# A nanobody against an MmcQ-like protein

The target was an MmcQ-like protein from Porphyromonas.

Target sequence: MTDIIQVREFCLSLPEATESFPFDDQTLVFKVMGKIFAIIPLDEEKESVALKSTEEVARKIRERYDSNVIPAPHLNKKYWSRIRLQREIPSALVEQLIKHSYCCVVKKLPKYLIKEYPQLLSVDDEAFDF

Starting nanobody, numbered sequentially like the target: QVQLVESGGGLVQAGGSLRLSCAASGSISRFYIDGWYRQAPGKQRELVATIIDSGLTNYADSVKGRFTISRDNAKNTVYLQMNSLKPEDTAVYYCRHRAFGYGRSEPYWGQGTQVTVSS

The predicted pose of the binder on its target:
């Protein structure tokens, strides 16, 4: 994934994913069952995506990619990172991080939603190879 | 490149209706956001409504329920149906097209069309 068009298309390919502008016309938000799993800021010159992860994954990716992966502004910095879509960031890693964020969010959904929408569990949260 | 031409402005009595059109020409990306903005004398340009390629819309609170943004993809034209117009809707209305991808993108703006609502 090398640009926000590809990131957007991938986010929307995930089960029950929706897009919206809940805050303003320049912050594209992706939700599953009403919970945010990805954010694309549209008012920035450098393309990026904000994603949720476990605290351990956040720490490791920020350490490995330094200035290209930082704590996300205006979000819980423990779990939310901003990933700059640049050559130094492997496109396979961006895809893996989007799936991881989706899975982190789905894991905390009420069980009745998982029962009603079992496809939410079809996304693989693969282990990261750091 | 994209060129935008607005039309449909004019003078209307309060409570009346107008339909603005914004015809786009040139190369259109598959991910874009189209919008209408307005600027009254002495004020900053403000958002009125947006629509993206998937059809998702967003409206300023001051126009919700009165204005409708829509798009005819075959004509590459964006519309703003303005109903129940008020004197405070008086402004120059600008359409905006912003396409995404390939790094940075800048918005394209139309030249503007005047809407005047008399009491």
């Amino acid at each position: 994934m090398t640009d926000i068009i590809q990131v957007r298309e991938f986010c929307l390919s995930l089960p029950e994913a929706t897009e919206s502008f809940p805050f303003d016309d320049q912050t594209l938000v992706f939700k599953v069952m009403g919970k945010i799993f990805a954010i694309i800021p549209l008012d920035e010159e450098k393309e990026s995506v904000a994603l949720k992860s476990t605290e351990e994954v956040a720490r490791k990716i920020r350490e490995r990619y330094d200035s290209n992966v930082i704590p996300a502004p205006h979000l819980n910095k423990k779990y939310w990172s901003r990933i700059r879509l640049q050559r130094e960031i492997p496109s396979a890693l961006v895809e893996q991080l989007i799936k991881h964020s989706y899975c982190c969010v789905v894991k905390k959904l009420p069980k009745y939603l998982i029962k009603e929408y079992p496809q939410l569990l079809s996304v693989d949260d693969e282990a990261f190879d750091f | 490149q994209v060129q935008l031409v607005e039309s449909g402005g004019g003078l209307v009595q309060a409570g009346g209706s107008l339909r603005l059109s914004c015809a786009a020409s040139g190369s259109i990306s598959r991910f874009y956001i189209d919008g209408w903005y307005r600027q009254a004398p002495g004020k900053q340009r403000e958002l009125v409504a947006t629509i993206i390629d998937s059809g998702l819309t967003n409206y300023a609170d001051s126009v919700k329920g009165r204005f409708t943004i829509s798009r005819d993809n075959a004509k590459n034209t964006v519309y703003l149906q303005m109903n129940s117009l008020k004197p405070e809707d008086t402004a120059v209305y600008y359409c905006r097209h912003r396409a995404f991808g390939y790094g940075r993108s800048e918005p394209y703006w139309g030249q503007g069309t005047q809407v005047t609502v008399s009491s």

Every structure and outcome here came from computation, and none was measured in an experiment.

## Round 1: Asn58Ile

Let's begin in the nanobody's CDR2, where Asn58 only grazed the target's Phe21 and Asp24. With Asn58Ile, predicted affinity was higher, and this became the best design so far. The isoleucine rested against target Phe21 and Asp25, and its nonpolar branch probably suited the aromatic ring better than an amide had.

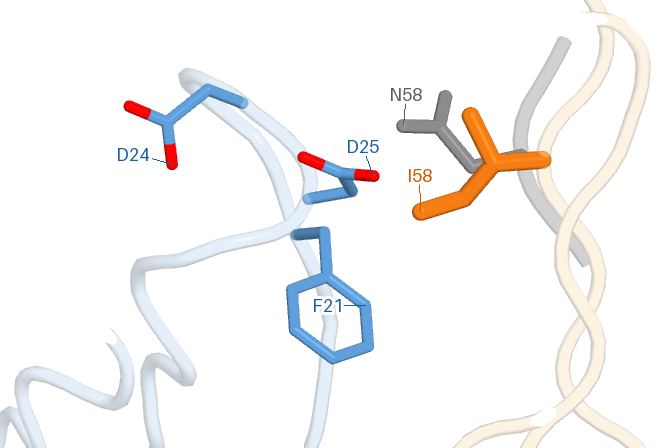
Asn58Ile beside target Phe21, Asp24 and Asp25, with the old side chain gray, the new one orange and target residues blue. These views use one predicted model apiece and draw its polar contacts as dashes; the text goes by what most predictions agree on, which may be fewer bonds.

## Round 2: Ile58Trp

Next, that same isoleucine, lying against target Phe21 and Asp25, became tryptophan. The variant scored about level, so Ile58 stayed. Tryptophan touched target Asp24 and Asp25 but left Phe21, and the nanobody's Tyr37 lost its hydrogen bond to Asp25. The larger ring apparently just traded contacts.

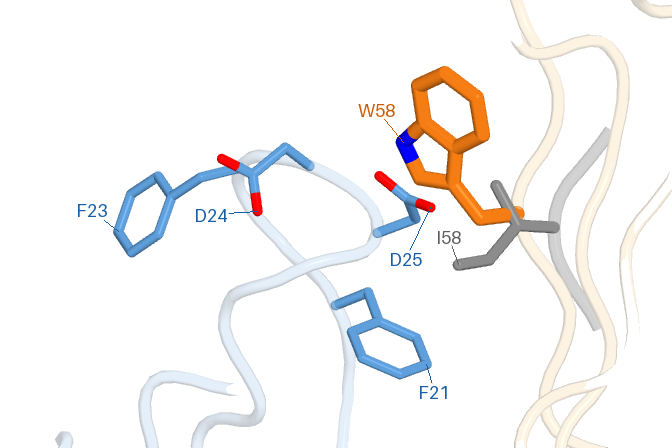
Ile58Trp with target Phe21, Phe23, Asp24 and Asp25.

## Round 3: Ile52Lys

Ile52, also in CDR2, leaned on the target's Phe21. Ile52Lys came out far behind in the prediction and was dropped. No reliable binding arrangement emerged, perhaps because a charged, flexible side chain made a poor cover for that ring.

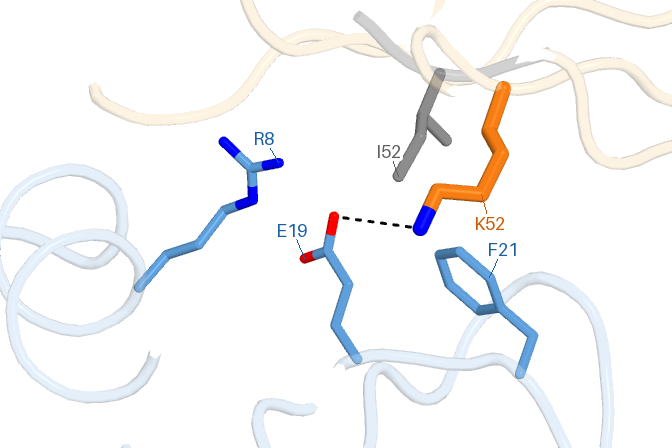
Ile52Lys with target Arg8, Glu19 and Phe21.

## Round 4: Leu56Ile and Arg98Tyr

Here two substitutions came together. CDR2's Leu56 had lain along target Glu19, Ser20 and Phe21, while CDR3's Arg98 had hydrogen-bonded to the backbone of target Leu42. The pair scored far below the best design so far and was discarded. The complex could not be modelled with confidence. Losing arginine's long, charged reach may have hurt, but the two effects could not be separated.

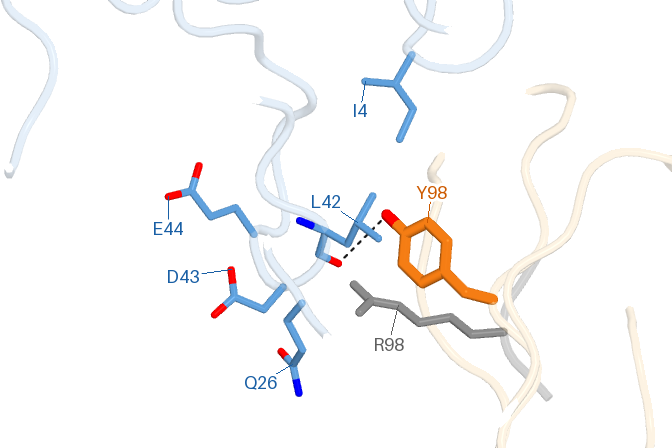
Arg98Tyr with target Ile4, Gln26, Leu42, Asp43 and Glu44.

## Round 5: Ile58Pro, Arg96Lys and Phe100Leu

The nanobody's Ile58 met target Phe21 and Asp25. In CDR3, Arg96 brushed target Asp25 and Gln26, and Phe100 sat against target Ile4 and Leu42. With all three replaced, predicted affinity was far lower, and none was kept. The binder's placement became uncertain. Proline could have distorted the backbone, or leucine could have covered less hydrophobic surface, but we can't single out either.

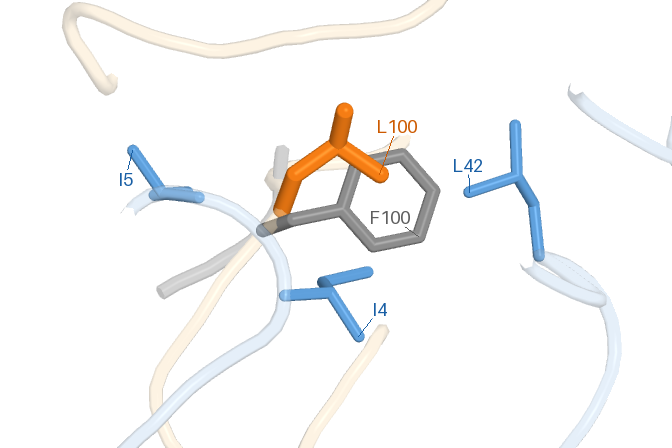
Phe100Leu with target Ile4, Ile5 and Leu42.

## Round 6: Ile52Arg, Leu56Val and Phe100Arg

These substitutions replaced three nonpolar nanobody residues: Ile52 on target Phe21, Leu56 along target Glu19 to Phe21, and Phe100 on target Ile4 and Leu42. The variant fell far behind in the prediction and was set aside, with no dependable model of the complex. Two new charges at hydrophobic contacts were plausible causes, and the result said little about valine itself.

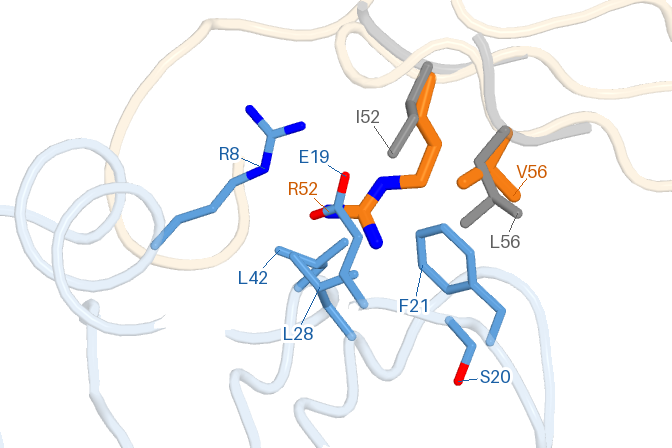
Ile52Arg and Leu56Val, laid onto the earlier design's pose, with target Arg8, Glu19, Ser20, Phe21, Leu28 and Leu42.

## Round 7: Phe31Val

Now to CDR1, where Phe31 nestled among the target's Ile5, Arg8, Leu28 and Leu42. Phe31Val scored far below the best design so far, so phenylalanine remained. The prediction found no convincing fit. Valine is hydrophobic too, but was probably too small to span the patch between the target's helix and its neighbouring strand.

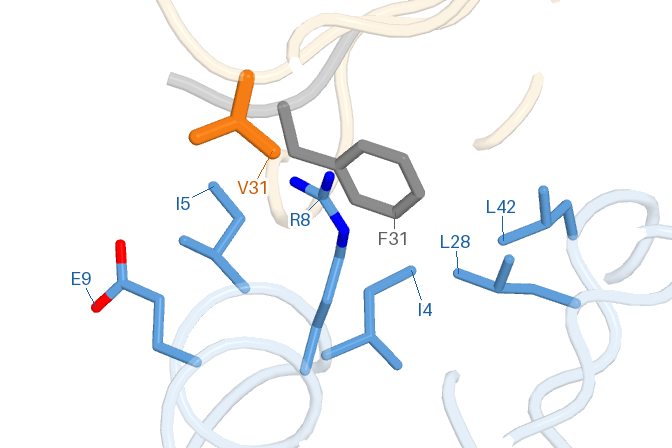
Phe31Val with target Ile4, Ile5, Arg8, Glu9, Leu28 and Leu42.

## Round 8: Leu56Val and Arg104Gly

The nanobody's Leu56 ran along target Glu19, Ser20 and Phe21, whereas Arg104, in CDR3, had no lasting contact. Changing them to valine and glycine came out ahead in the prediction, and both were carried forward.

Val56 retained target Glu19 and Phe21, and Gly104 skimmed target Glu47. Elsewhere on the nanobody, Thr50 gained a hydrogen bond to target Asp25, and Ile58 settled against target Asp24. CDR2 may have seated more closely, though neither substitution could take sole credit.

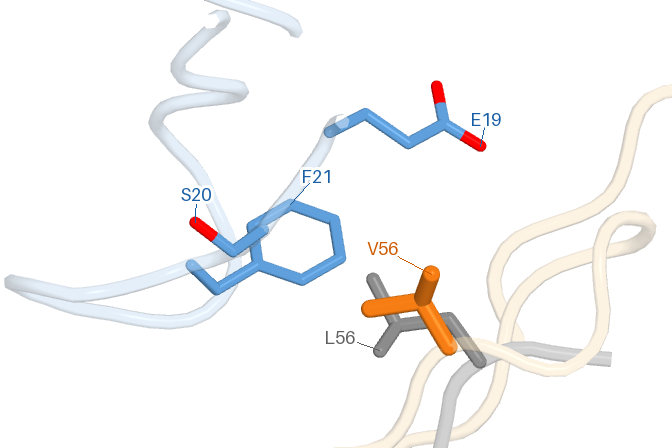
Leu56Val with target Glu19, Ser20 and Phe21.

## Round 9: Ile52Leu and Gly101Tyr

Ile52 was the nanobody residue leaning on target Phe21, and CDR3's Gly101 lightly touched target Ile4, Ile5 and Glu47. With leucine and tyrosine in their places, predicted affinity was far lower, and the pair was dropped. No trustworthy complex was available to explain why. The combination may have fitted poorly with the surrounding loop residues.

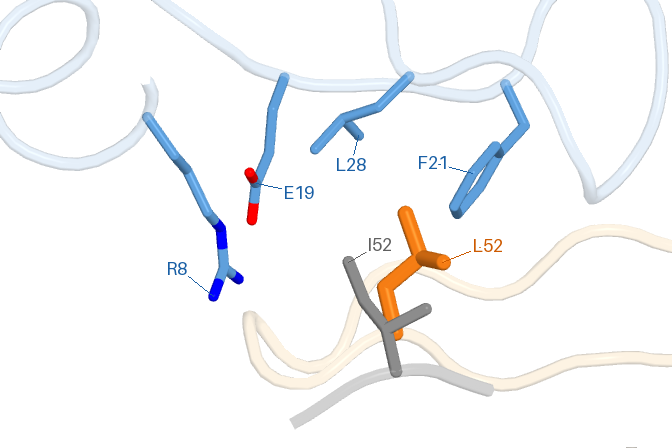
Ile52Leu, laid onto the earlier design's pose, with target Arg8, Glu19, Phe21 and Leu28.

## Round 10: Tyr32Asn and Pro107Asp

Neither Tyr32 in CDR1 nor Pro107 in CDR3 had a steady hold on the target. Their replacements left the prediction essentially unchanged and were not adopted. Both new residues also stayed clear of the target.

Other contacts shifted, perhaps cancelling out. The nanobody's Phe31 gained target Arg8 and Leu28, but its Val56 lost target Phe21, its Phe100 lost target Arg8, and its Asp53 neared the like-charged target Glu19.

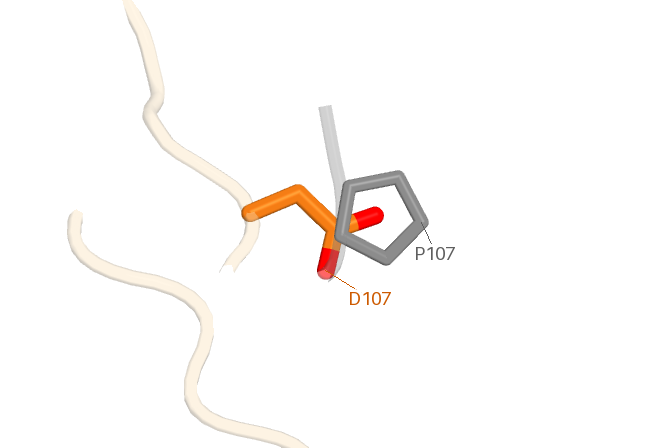
Pro107Asp, with no target residue close enough to draw.

## Round 11: Ile58Asn, Tyr102Ser and Gly104Ser

Going in, the nanobody's Ile58 touched target Phe21 and Asp24, its Tyr102 made a backbone hydrogen bond to target Glu47, and its Gly104 grazed that glutamate. The triple substitution scored below the best design so far and was discarded.

Asn58 kept only Phe21, and neither serine held a contact. The nanobody's Phe31 gained contacts, but its Thr50 lost the bond to target Asp25, its Val56 lost target Phe21, and its Ile33 lost target Leu42. Restoring asparagine plausibly contributed, given round 1.

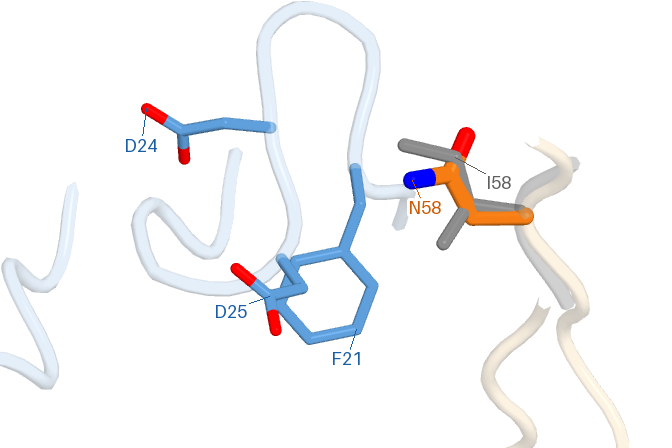
Ile58Asn with target Phe21, Asp24 and Asp25.

## Round 12: Ile33Val, Gly101Tyr and Tyr102Ser

CDR1's Ile33 rested on target Leu42. In CDR3, Gly101 brushed target Ile4, Ile5 and Glu47, and Tyr102 had its backbone bond to Glu47. After these three substitutions, predicted affinity was higher, giving a new best design so far.

Ser102 hydrogen-bonded to target Asp3. Val33 lightly touched target Phe21 and Leu42, as Tyr101 did target Ile5 and Glu47. The nanobody's Phe31 gained target Arg8 and Leu42, while its Phe100 lost Arg8. Tyr101 and Ser102 had each appeared in a losing variant, so context seemed to matter: perhaps the small serine made room for the tyrosine next door.

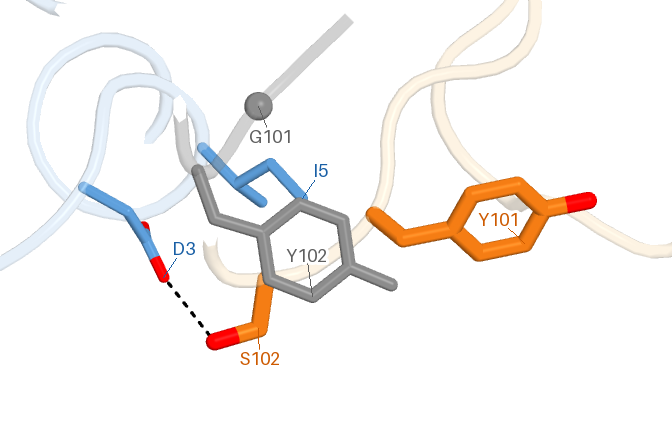
Tyr102Ser and Gly101Tyr, with the old binder laid onto the new pose, beside target Asp3 and Ile5.

## Round 13: Ile52Leu and Pro107Asp

By now the nanobody's Ile52 touched both target Glu19 and Phe21, while its Pro107 still had no stable contact. Leucine and aspartate there scored above the best design so far, and both were kept.

Leu52 held the same partners, Asp107 held none, and the nanobody's Phe31 added target Ile4. A subtle change in fit was possible, but the contacts did not really explain the gain. Compared with round 9, leucine now had different neighbours, including Val33.

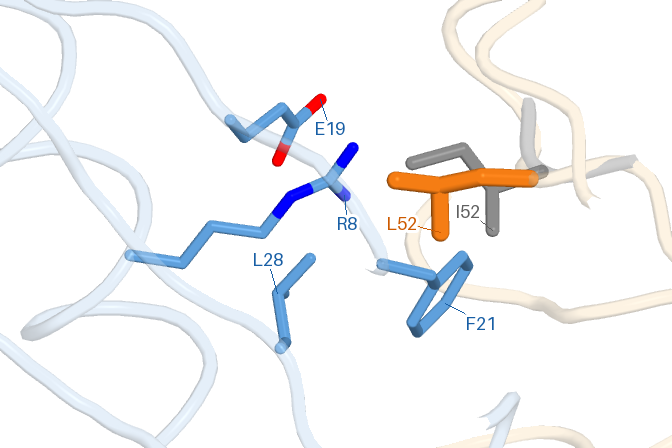
Ile52Leu with target Arg8, Glu19, Phe21 and Leu28.

## Round 14: Asp34Met and Glu106Ala

These substitutions removed two acids, Asp34 in CDR1 and Glu106 in CDR3, neither in regular contact with the target. The variant came out about even in the prediction and was not carried forward. Methionine and alanine made no lasting contacts either, which probably explained the small effect.

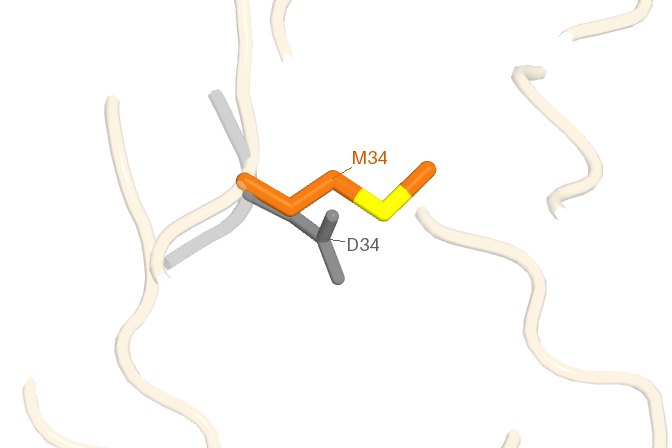
Asp34Met, with no target residue near enough to draw.

## Round 15: Asp53Ala

CDR2's Asp53 formed a salt bridge with Arg8 on the target's helix. With Asp53Ala, predicted affinity was far lower, so aspartate stayed.

Alanine had no steady partner. The nanobody's Phe100 gained target Ile5, but its Phe31 lost target Ile4, and its Arg98 lost both a salt bridge to target Asp25 and a hydrogen bond to that residue's backbone. The Asp53 charge pair probably helped to position the wider interface.

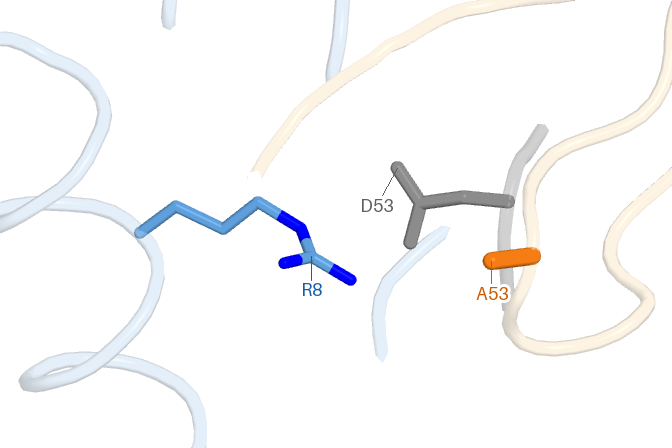
Asp53Ala with target Arg8.

## The final design and what the target wants

The overall best came from round 13. It carried Ile33Val, Ile52Leu, Leu56Val, Asn58Ile, Gly101Tyr, Tyr102Ser, Arg104Gly and Pro107Asp, and scored far above the start, with a confidently predicted interface.

Final sequence: QVQLVESGGGLVQAGGSLRLSCAASGSISRFYVDGWYRQAPGKQRELVATILDSGVTIYADSVKGRFTISRDNAKNTVYLQMNSLKPEDTAVYYCRHRAFYSGGSEDYWGQGTQVTVSS

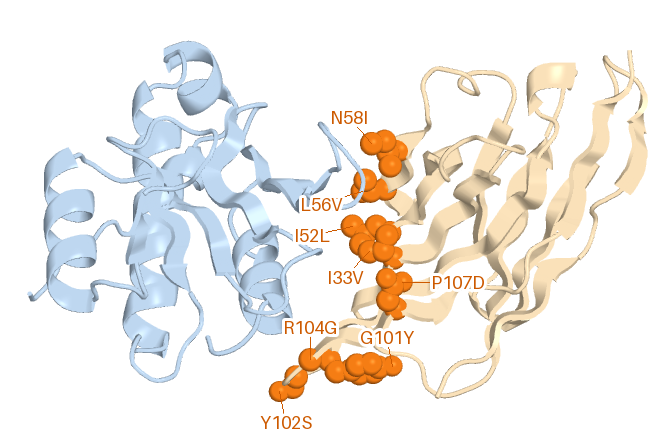
The final complex, with the target pale blue, the binder pale orange and the side chains that differ from the start as orange spheres.

So what did the predictions favor? First, they favored hydrophobic cover in two places. The nanobody's aromatic Phe31 and Phe100 together covered target Ile4, Ile5, Leu28 and Leu42, while its aliphatic Val33, Leu52 and Ile58 surrounded target Phe21, with Val56 alongside.

Second, they favored matched polar partners. The nanobody's Asp53 paired with target Arg8, and its Arg30 with target Glu9. Target Asp25 was held by the nanobody's Arg98 and the hydroxyls of Tyr37 and Thr50, while the nanobody's Ser54 and Ser102 bonded to target Glu19 and Asp3, respectively. Of these, only Asp53 was tested alone.

Finally, the predictions argued against shrinking the nanobody's Phe31, putting a positive charge at its position 52 or removing the acid at 53. Extra bulk at 58 brought no predicted gain, and substitutions at 52, 101 and 102 were best judged together with their neighbours.